Student: The target is thioredoxin from Halogranum: MTVRLKDFYADWCGPCKTQDPILEELEADYPDVSFEKVDVDDEQEIANQYQVRSLPTLIVENDDGVVDRFVGVTQREDIESALKQAGA

The starting nanobody, numbered sequentially, is: QVQLQESGGGLVQAGGSLRLSCAASGRTDSLNTMGWFRQAPGKEREFVAAVILKAGRTYYADSVKGRFTISRDNAKNTVFLQMNSLKPEDTAVYYCAGSDEILIELEPEDYDYWGKGTQVTVSS

In silico complex, binder last:
């Protein structure tokens, strides 16, 4: 089961920068999870595909589809729970 | 709760200018996006312009680019819409809108707070 986390962000988004260190810590602890950054200014089609309307938005998915999504700065505990639910 | 109050509407001749203001009050600390929508009789409410308050990033509908400018007063929770080169088709009720989220979609349903509207009438 391939687990992915998509981090939808923009360079002008202050709260997105607050989210970054939390995700960096998780990436170090979950090396088998693919952490993908999606710049909404460059990748509008992907943002539309996942119906991202605000920033930051995190989407946890696996081979079966979207497992969870979070809007706004999200703490490690909630993200980690979603990663484990997805198979990590 | 956030309250929004528009001012500055009125009657103006085509080619003229107006400046709308929207003052936000109440629990404004979490307010991240403010913008303007408009609604002409018999039409759906449509996006005009928005600003991400802390970043200063602005968005405009294609129909107003180059003619309208959205701005904010950093010392106050007030947003302005400078409308230049006005056309009869700009005639509408203009609504101030706001959201606690940093919005990247510019649809009316994404906004949580709404003013009562101010009439802009552009005569030919």
């Amino acid at each position: 089961m391939t687990v992915r986390l998509k981090d939808f962000y923009a360079d002008w988004c202050g709260p997105c920068k607050t989210q970054d260190p939390i995700l960096e810590e998780l990436e170090a602890d979950y090396p088998d999870v693919s952490f993908e950054k999606v710049d909404v200014d460059d990748e509008q089609e992907i943002a539309n595909q996942y119906q991202v309307r605000s920033l930051p938005t995190l989407i946890v998915e696996n081979d079966d589809g979207v497992v969870d999504r979070f809007v706004g700065v999200t703490q490690r505990e909630d993200i980690e729970s979603a990663l484990k639910q997805a198979g990590a | 709760q956030v309250q929004l109050q528009e001012s500055g509407g009125g009657l103006v001749q085509a080619g003229g200018s107006l400046r709308l203001s929207c003052a936000a009050s109440g629990r404004t600390d979490s307010l991240n996006t403010m913008g303007w929508f408009r609604q002409a009789p018999g039409k759906e409410r449509e996006f005009v312009a928005a600003v991400i308050l802390k970043a200063g990033r602005t968005y405009y509908a294609d129909s107003v680019k180059g003619r309208f400018t959205i701005s904010r007063d950093n010392a106050k929770n007030t947003v302005f819409l400078q409308m230049n080169s006005l056309k009869p088709e700009d005639t509408a009720v203009y609504y101030c809108a706001g959201s606690d989220e940093i919005l990247i979609e510019l649809e009316p349903e994404d906004y949580d707070y709404w003013g009562k509207g101010t009439q802009v009438t552009v005569s030919s």

Tutor: All structures and changes in binding here are computed, not measured.

Student: What does D to I at binder position 110 do?

Tutor: Computed binding stays about level, so the starting design remains the reference, the best so far. D110, in the CDR3 loop, forms a salt bridge with the target's R53, whereas isoleucine packs against that arginine. Nonpolar contact may make up for the lost charge pair.

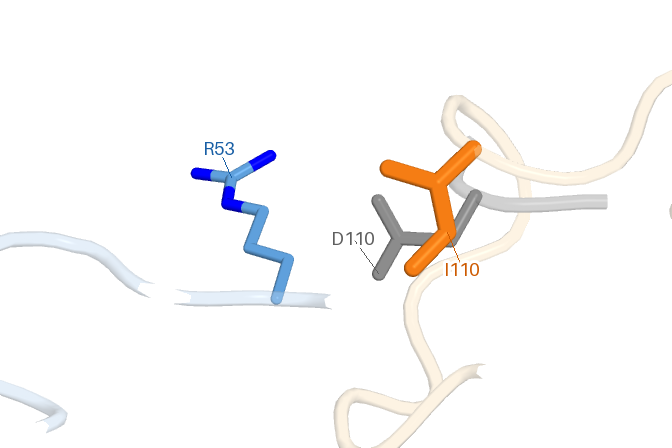
D to I at position 110 beside R53, with the old side chain gray, the new one orange and the target blue. Dashes in these pictures mark polar contacts in a single prediction; a bond that most other predictions lack is treated as absent in the text.

Student: And E to N at position 101?

Tutor: Computed binding goes down sharply. E101 of CDR3 packs against the target's S54 and hydrogen bonds to it, while the variant has no reliable pose. Asparagine is shorter and uncharged, so reach or charge may matter.

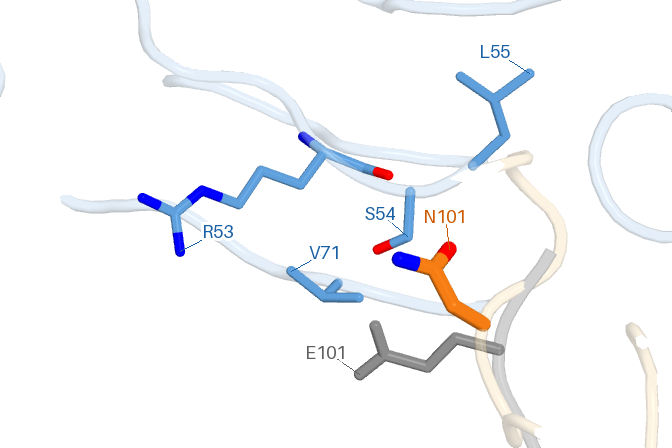
E to N at position 101, overlaid on the reference pose, with target R53, S54, L55 and V71.

Student: How about I to G at position 102?

Tutor: That candidate scores far below the reference. I102 lies against the target's W12 and P15, and its backbone hydrogen bonds to that of target L55. With glycine, the placement is uncertain. Removing the side chain probably costs hydrophobic contact and loosens the backbone.

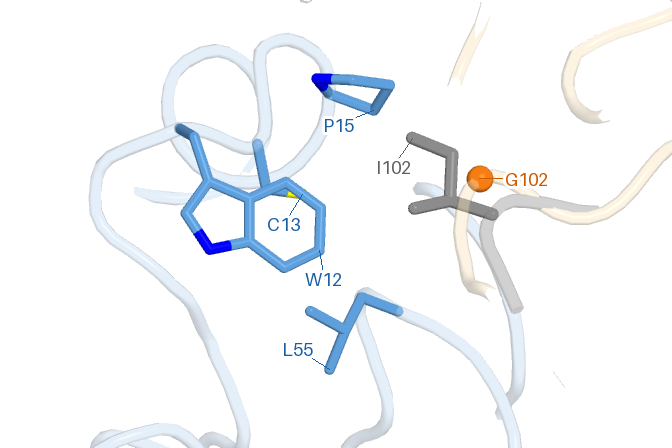
I to G at position 102, overlaid on the reference pose, with target W12, C13, P15 and L55.

Student: What happens with L to A at position 103?

Tutor: There is a large drop in computed binding, and no dependable pose. L103 only grazes the target's R53 and S54, so its contacts don't explain this. It might help hold CDR3 in shape.

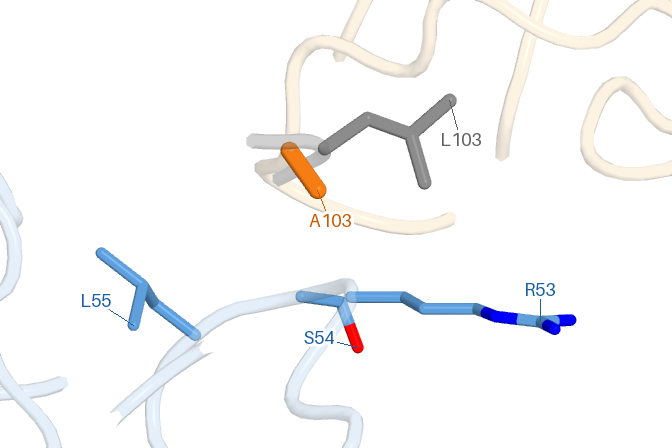
L to A at position 103, overlaid on the reference pose, with target R53, S54 and L55.

Student: What about I to Q at position 104?

Tutor: Computed binding goes down steeply. I104 nestles among the target's W12, V40, V52, R53 and L55, and makes a backbone hydrogen bond with R53. The variant cannot be placed confidently. A polar amide likely suits this largely hydrophobic pocket poorly.

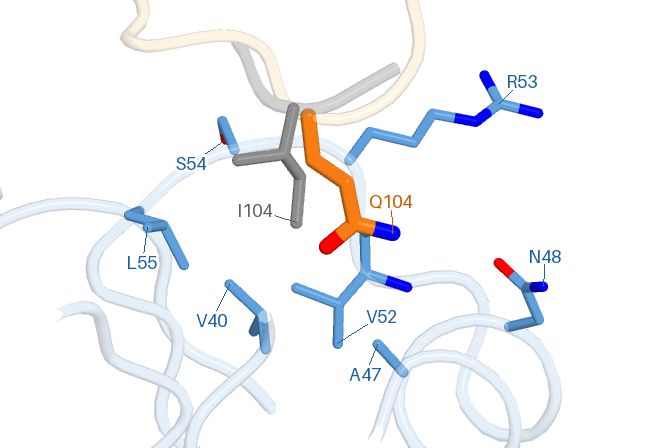
Q replacing I at position 104, overlaid on the reference pose, with target residues including V40, V52, R53 and L55.

Student: Suppose we swap I to F at position 102?

Tutor: It scores well below the reference, by a large margin, and lacks a trustworthy pose. Phenylalanine is hydrophobic too, but its ring may not fit where isoleucine meets the target's W12 and P15. Together with the glycine result, this suggests a need for the right size and shape.

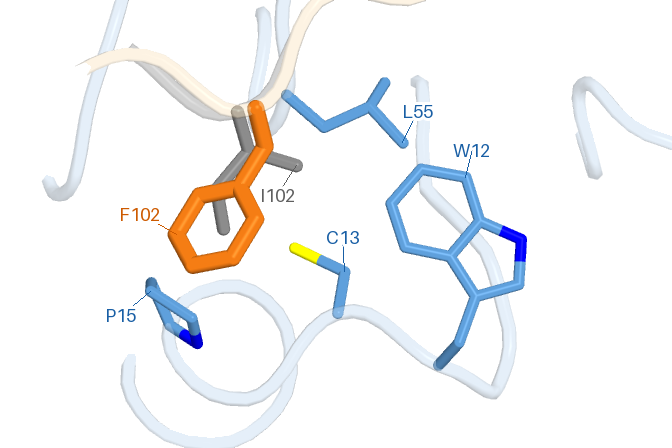
I to F at position 102, with target W12, C13, P15 and L55.

Student: And I to M at position 104?

Tutor: Computed binding goes down a long way, with no convincing pose. Methionine is nonpolar, so polarity cannot be the whole story in the pocket around target V40, V52 and L55. Isoleucine's compact, branched shape may fill it better than a flexible chain.

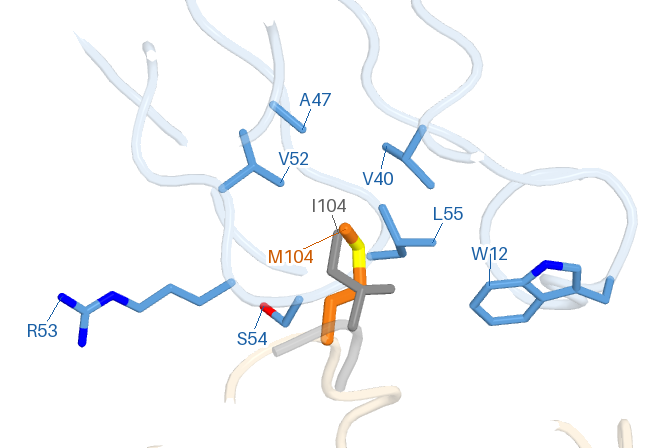
I to M at position 104, with target residues including W12, V40, V52 and L55.

Student: What comes of E to G at position 105?

Tutor: Computed binding goes up, and this candidate becomes the reference. E105 rests against the target's R53, whereas glycine makes a backbone-to-backbone hydrogen bond with it. Shedding the side chain may let CDR3 settle closer, extending the pairing already made by I104.

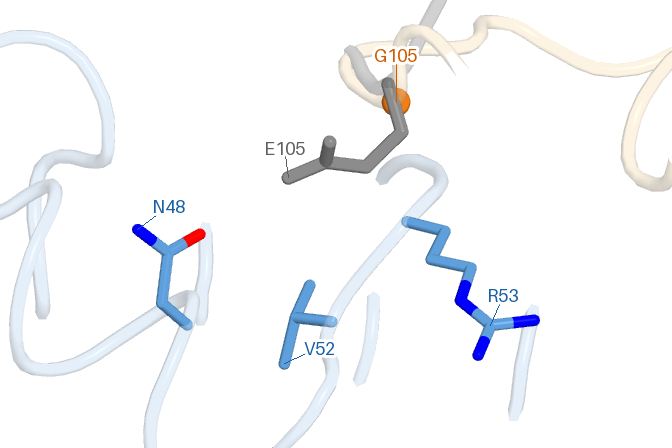
E to G at position 105, with target N48, V52 and R53.

Student: How does L to E at position 106 fare?

Tutor: It scores above the reference and is kept alongside G105. Neither residue at this CDR3 position touches the target steadily. Nearby, the binder's E107 starts packing on target R53, while D110 stops doing so. Glutamate may suit an exposed spot or shift the loop, but the contacts leave the cause open.

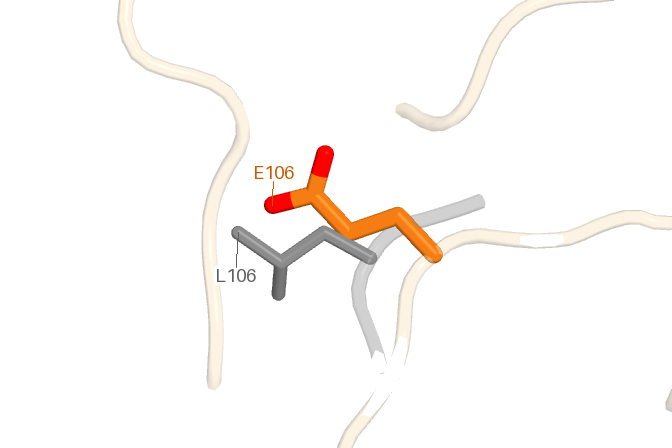
L to E at position 106, with no target residue close enough to draw.

Student: What about G to A at position 105?

Tutor: Computed binding is essentially unchanged, so glycine stays. Alanine retains the backbone bond to target R53 and adds packing there. The binder's E101 gains a hydrogen bond to target S54, but E107 loses its packing on R53. These changes may offset one another.

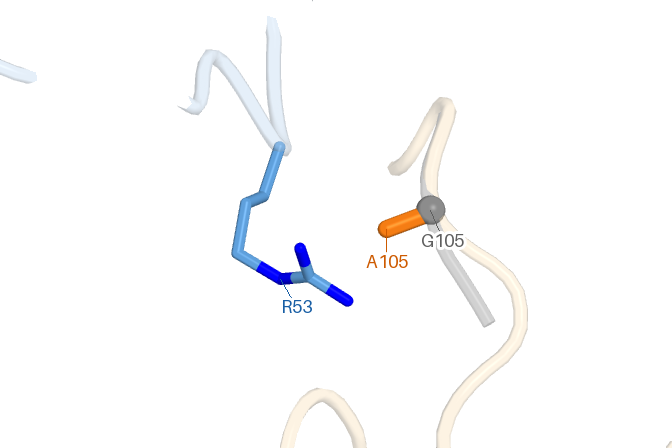
G to A at position 105, beside target R53.

Student: And E to I at position 101?

Tutor: This one scores below the reference. Both side chains pack on the target's S54, so the contacts don't account for the difference. Since asparagine also lost ground, glutamate's length or charge may be what counts.

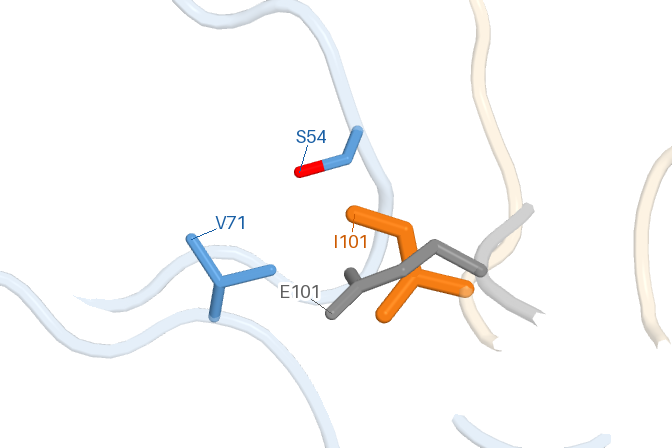
E to I at position 101, with target S54 and V71.

Student: What does G to S at position 105 do?

Tutor: Computed binding goes down heavily. Glycine bonds to the backbone of target R53, but serine yields no reliable pose. Alanine was tolerated, so perhaps the hydroxyl disturbs that pairing, though this is a guess.

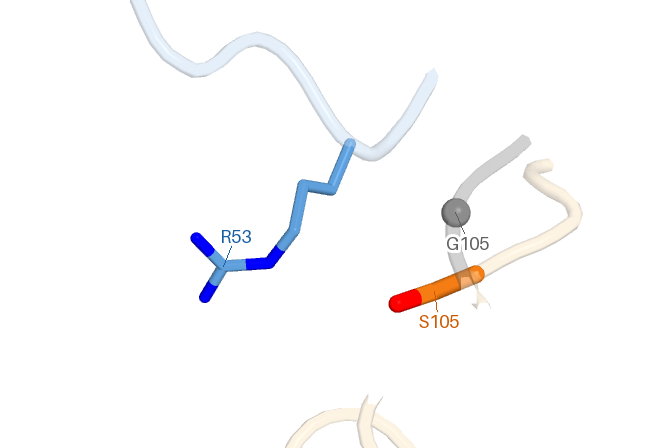
G to S at position 105, overlaid on the reference pose, beside target R53.

Student: How about I to Y at position 104?

Tutor: The candidate scores far below the reference. Tyrosine keeps the packing on target W12, V40 and R53 and the backbone bond to R53. It adds a hydrogen bond to V40's backbone, and the binder's Y59 now packs on W12. However, packing on target V52 and L55 disappears, suggesting that new contacts cannot replace a snug fit in the pocket.

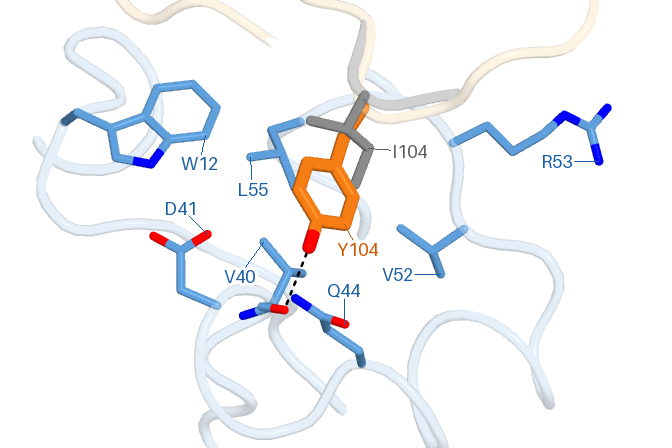
I to Y at position 104, with target residues including W12, V40, V52, R53 and L55.

Student: What happens with Y to F at position 59?

Tutor: Computed binding goes up, making this the new reference, with G105 and E106 retained. In the CDR2 loop, Y59 only brushes the target's W12, while phenylalanine packs against it. Without the hydroxyl, the ring can probably sit more comfortably against the tryptophan.

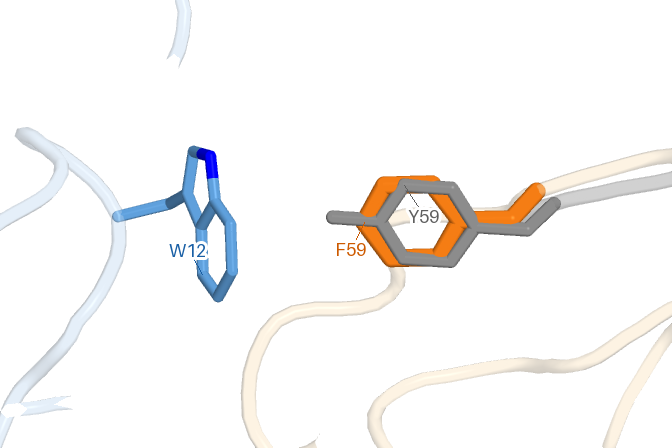
Y to F at position 59, beside target W12.

Student: And A to W at position 55?

Tutor: That swap scores below the reference. The binder's A55, in CDR2, touches target W12, and tryptophan reaches G14 and P15 as well. The added contact brings no predicted benefit, perhaps because the bulky ring crowds this edge of the site.

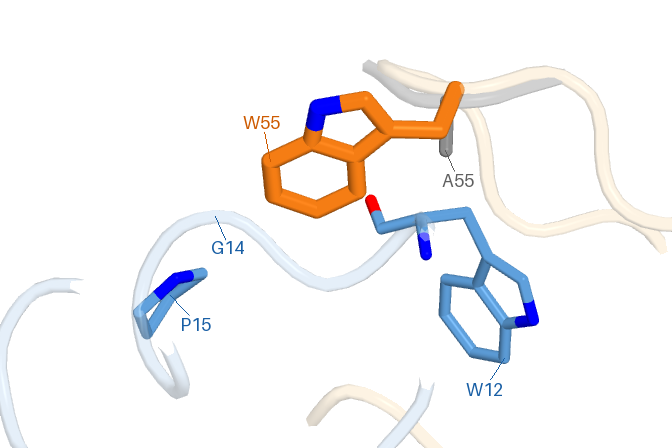
A to W at binder position 55, with target W12, G14 and P15.

Student: What about I to R at position 52?

Tutor: Computed binding goes down drastically. The binder's I52, also in CDR2, packs against target W12, and with arginine the pose is uncertain. A long, charged side chain probably fits badly in this hydrophobic contact.

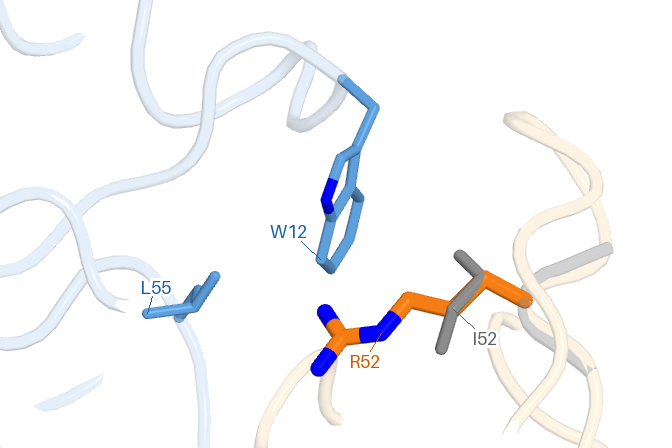
I to R at binder position 52, overlaid on the reference pose, with target W12 and L55.

Student: Which design is best overall?

Tutor: The one combining E to G at position 105, L to E at position 106 and Y to F at position 59. It scores far above the starting design, and its interface is predicted with confidence.

Its sequence is: QVQLQESGGGLVQAGGSLRLSCAASGRTDSLNTMGWFRQAPGKEREFVAAVILKAGRTFYADSVKGRFTISRDNAKNTVFLQMNSLKPEDTAVYYCAGSDEILIGEEPEDYDYWGKGTQVTVSS

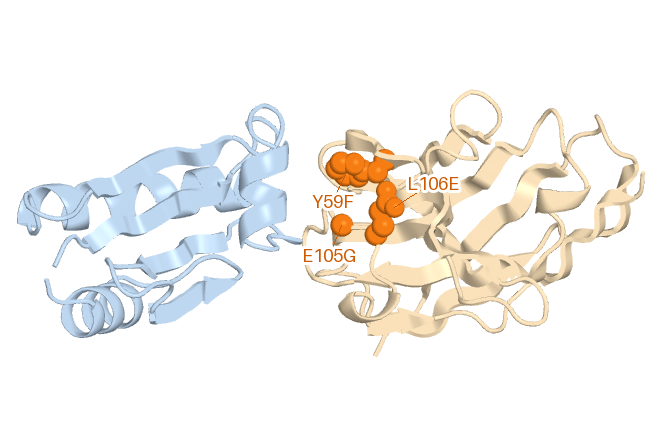
The final complex, with the target pale blue, the binder pale orange and side chains that differ from the start as orange spheres.

Student: So what does this target want from a binder?

Tutor: The predictions favor a close hydrophobic fit around the target's W12. CDR2 supplies I52, a small A55 and F59, while its R57 both packs on W12 and forms a salt bridge with target D41. In CDR3, they favor isoleucine at 102, against target W12 and P15, and at 104, in the pocket including V40, V52 and L55.

Backbone hydrogen bonds tie binder position 102 to target L55, and positions 104 and 105 to R53, with glycine or alanine preferred at 105. The binder's E107 and D110 also meet R53, although isoleucine did about as well at 110. Glutamate is favored at 101 and 106, and leucine at 103, for reasons the contacts leave unclear.

The predictions argue against reshaping either CDR3 isoleucine, and against arginine at binder position 52, tryptophan at 55 or serine at 105. Extra contacts alone do not reliably raise computed binding.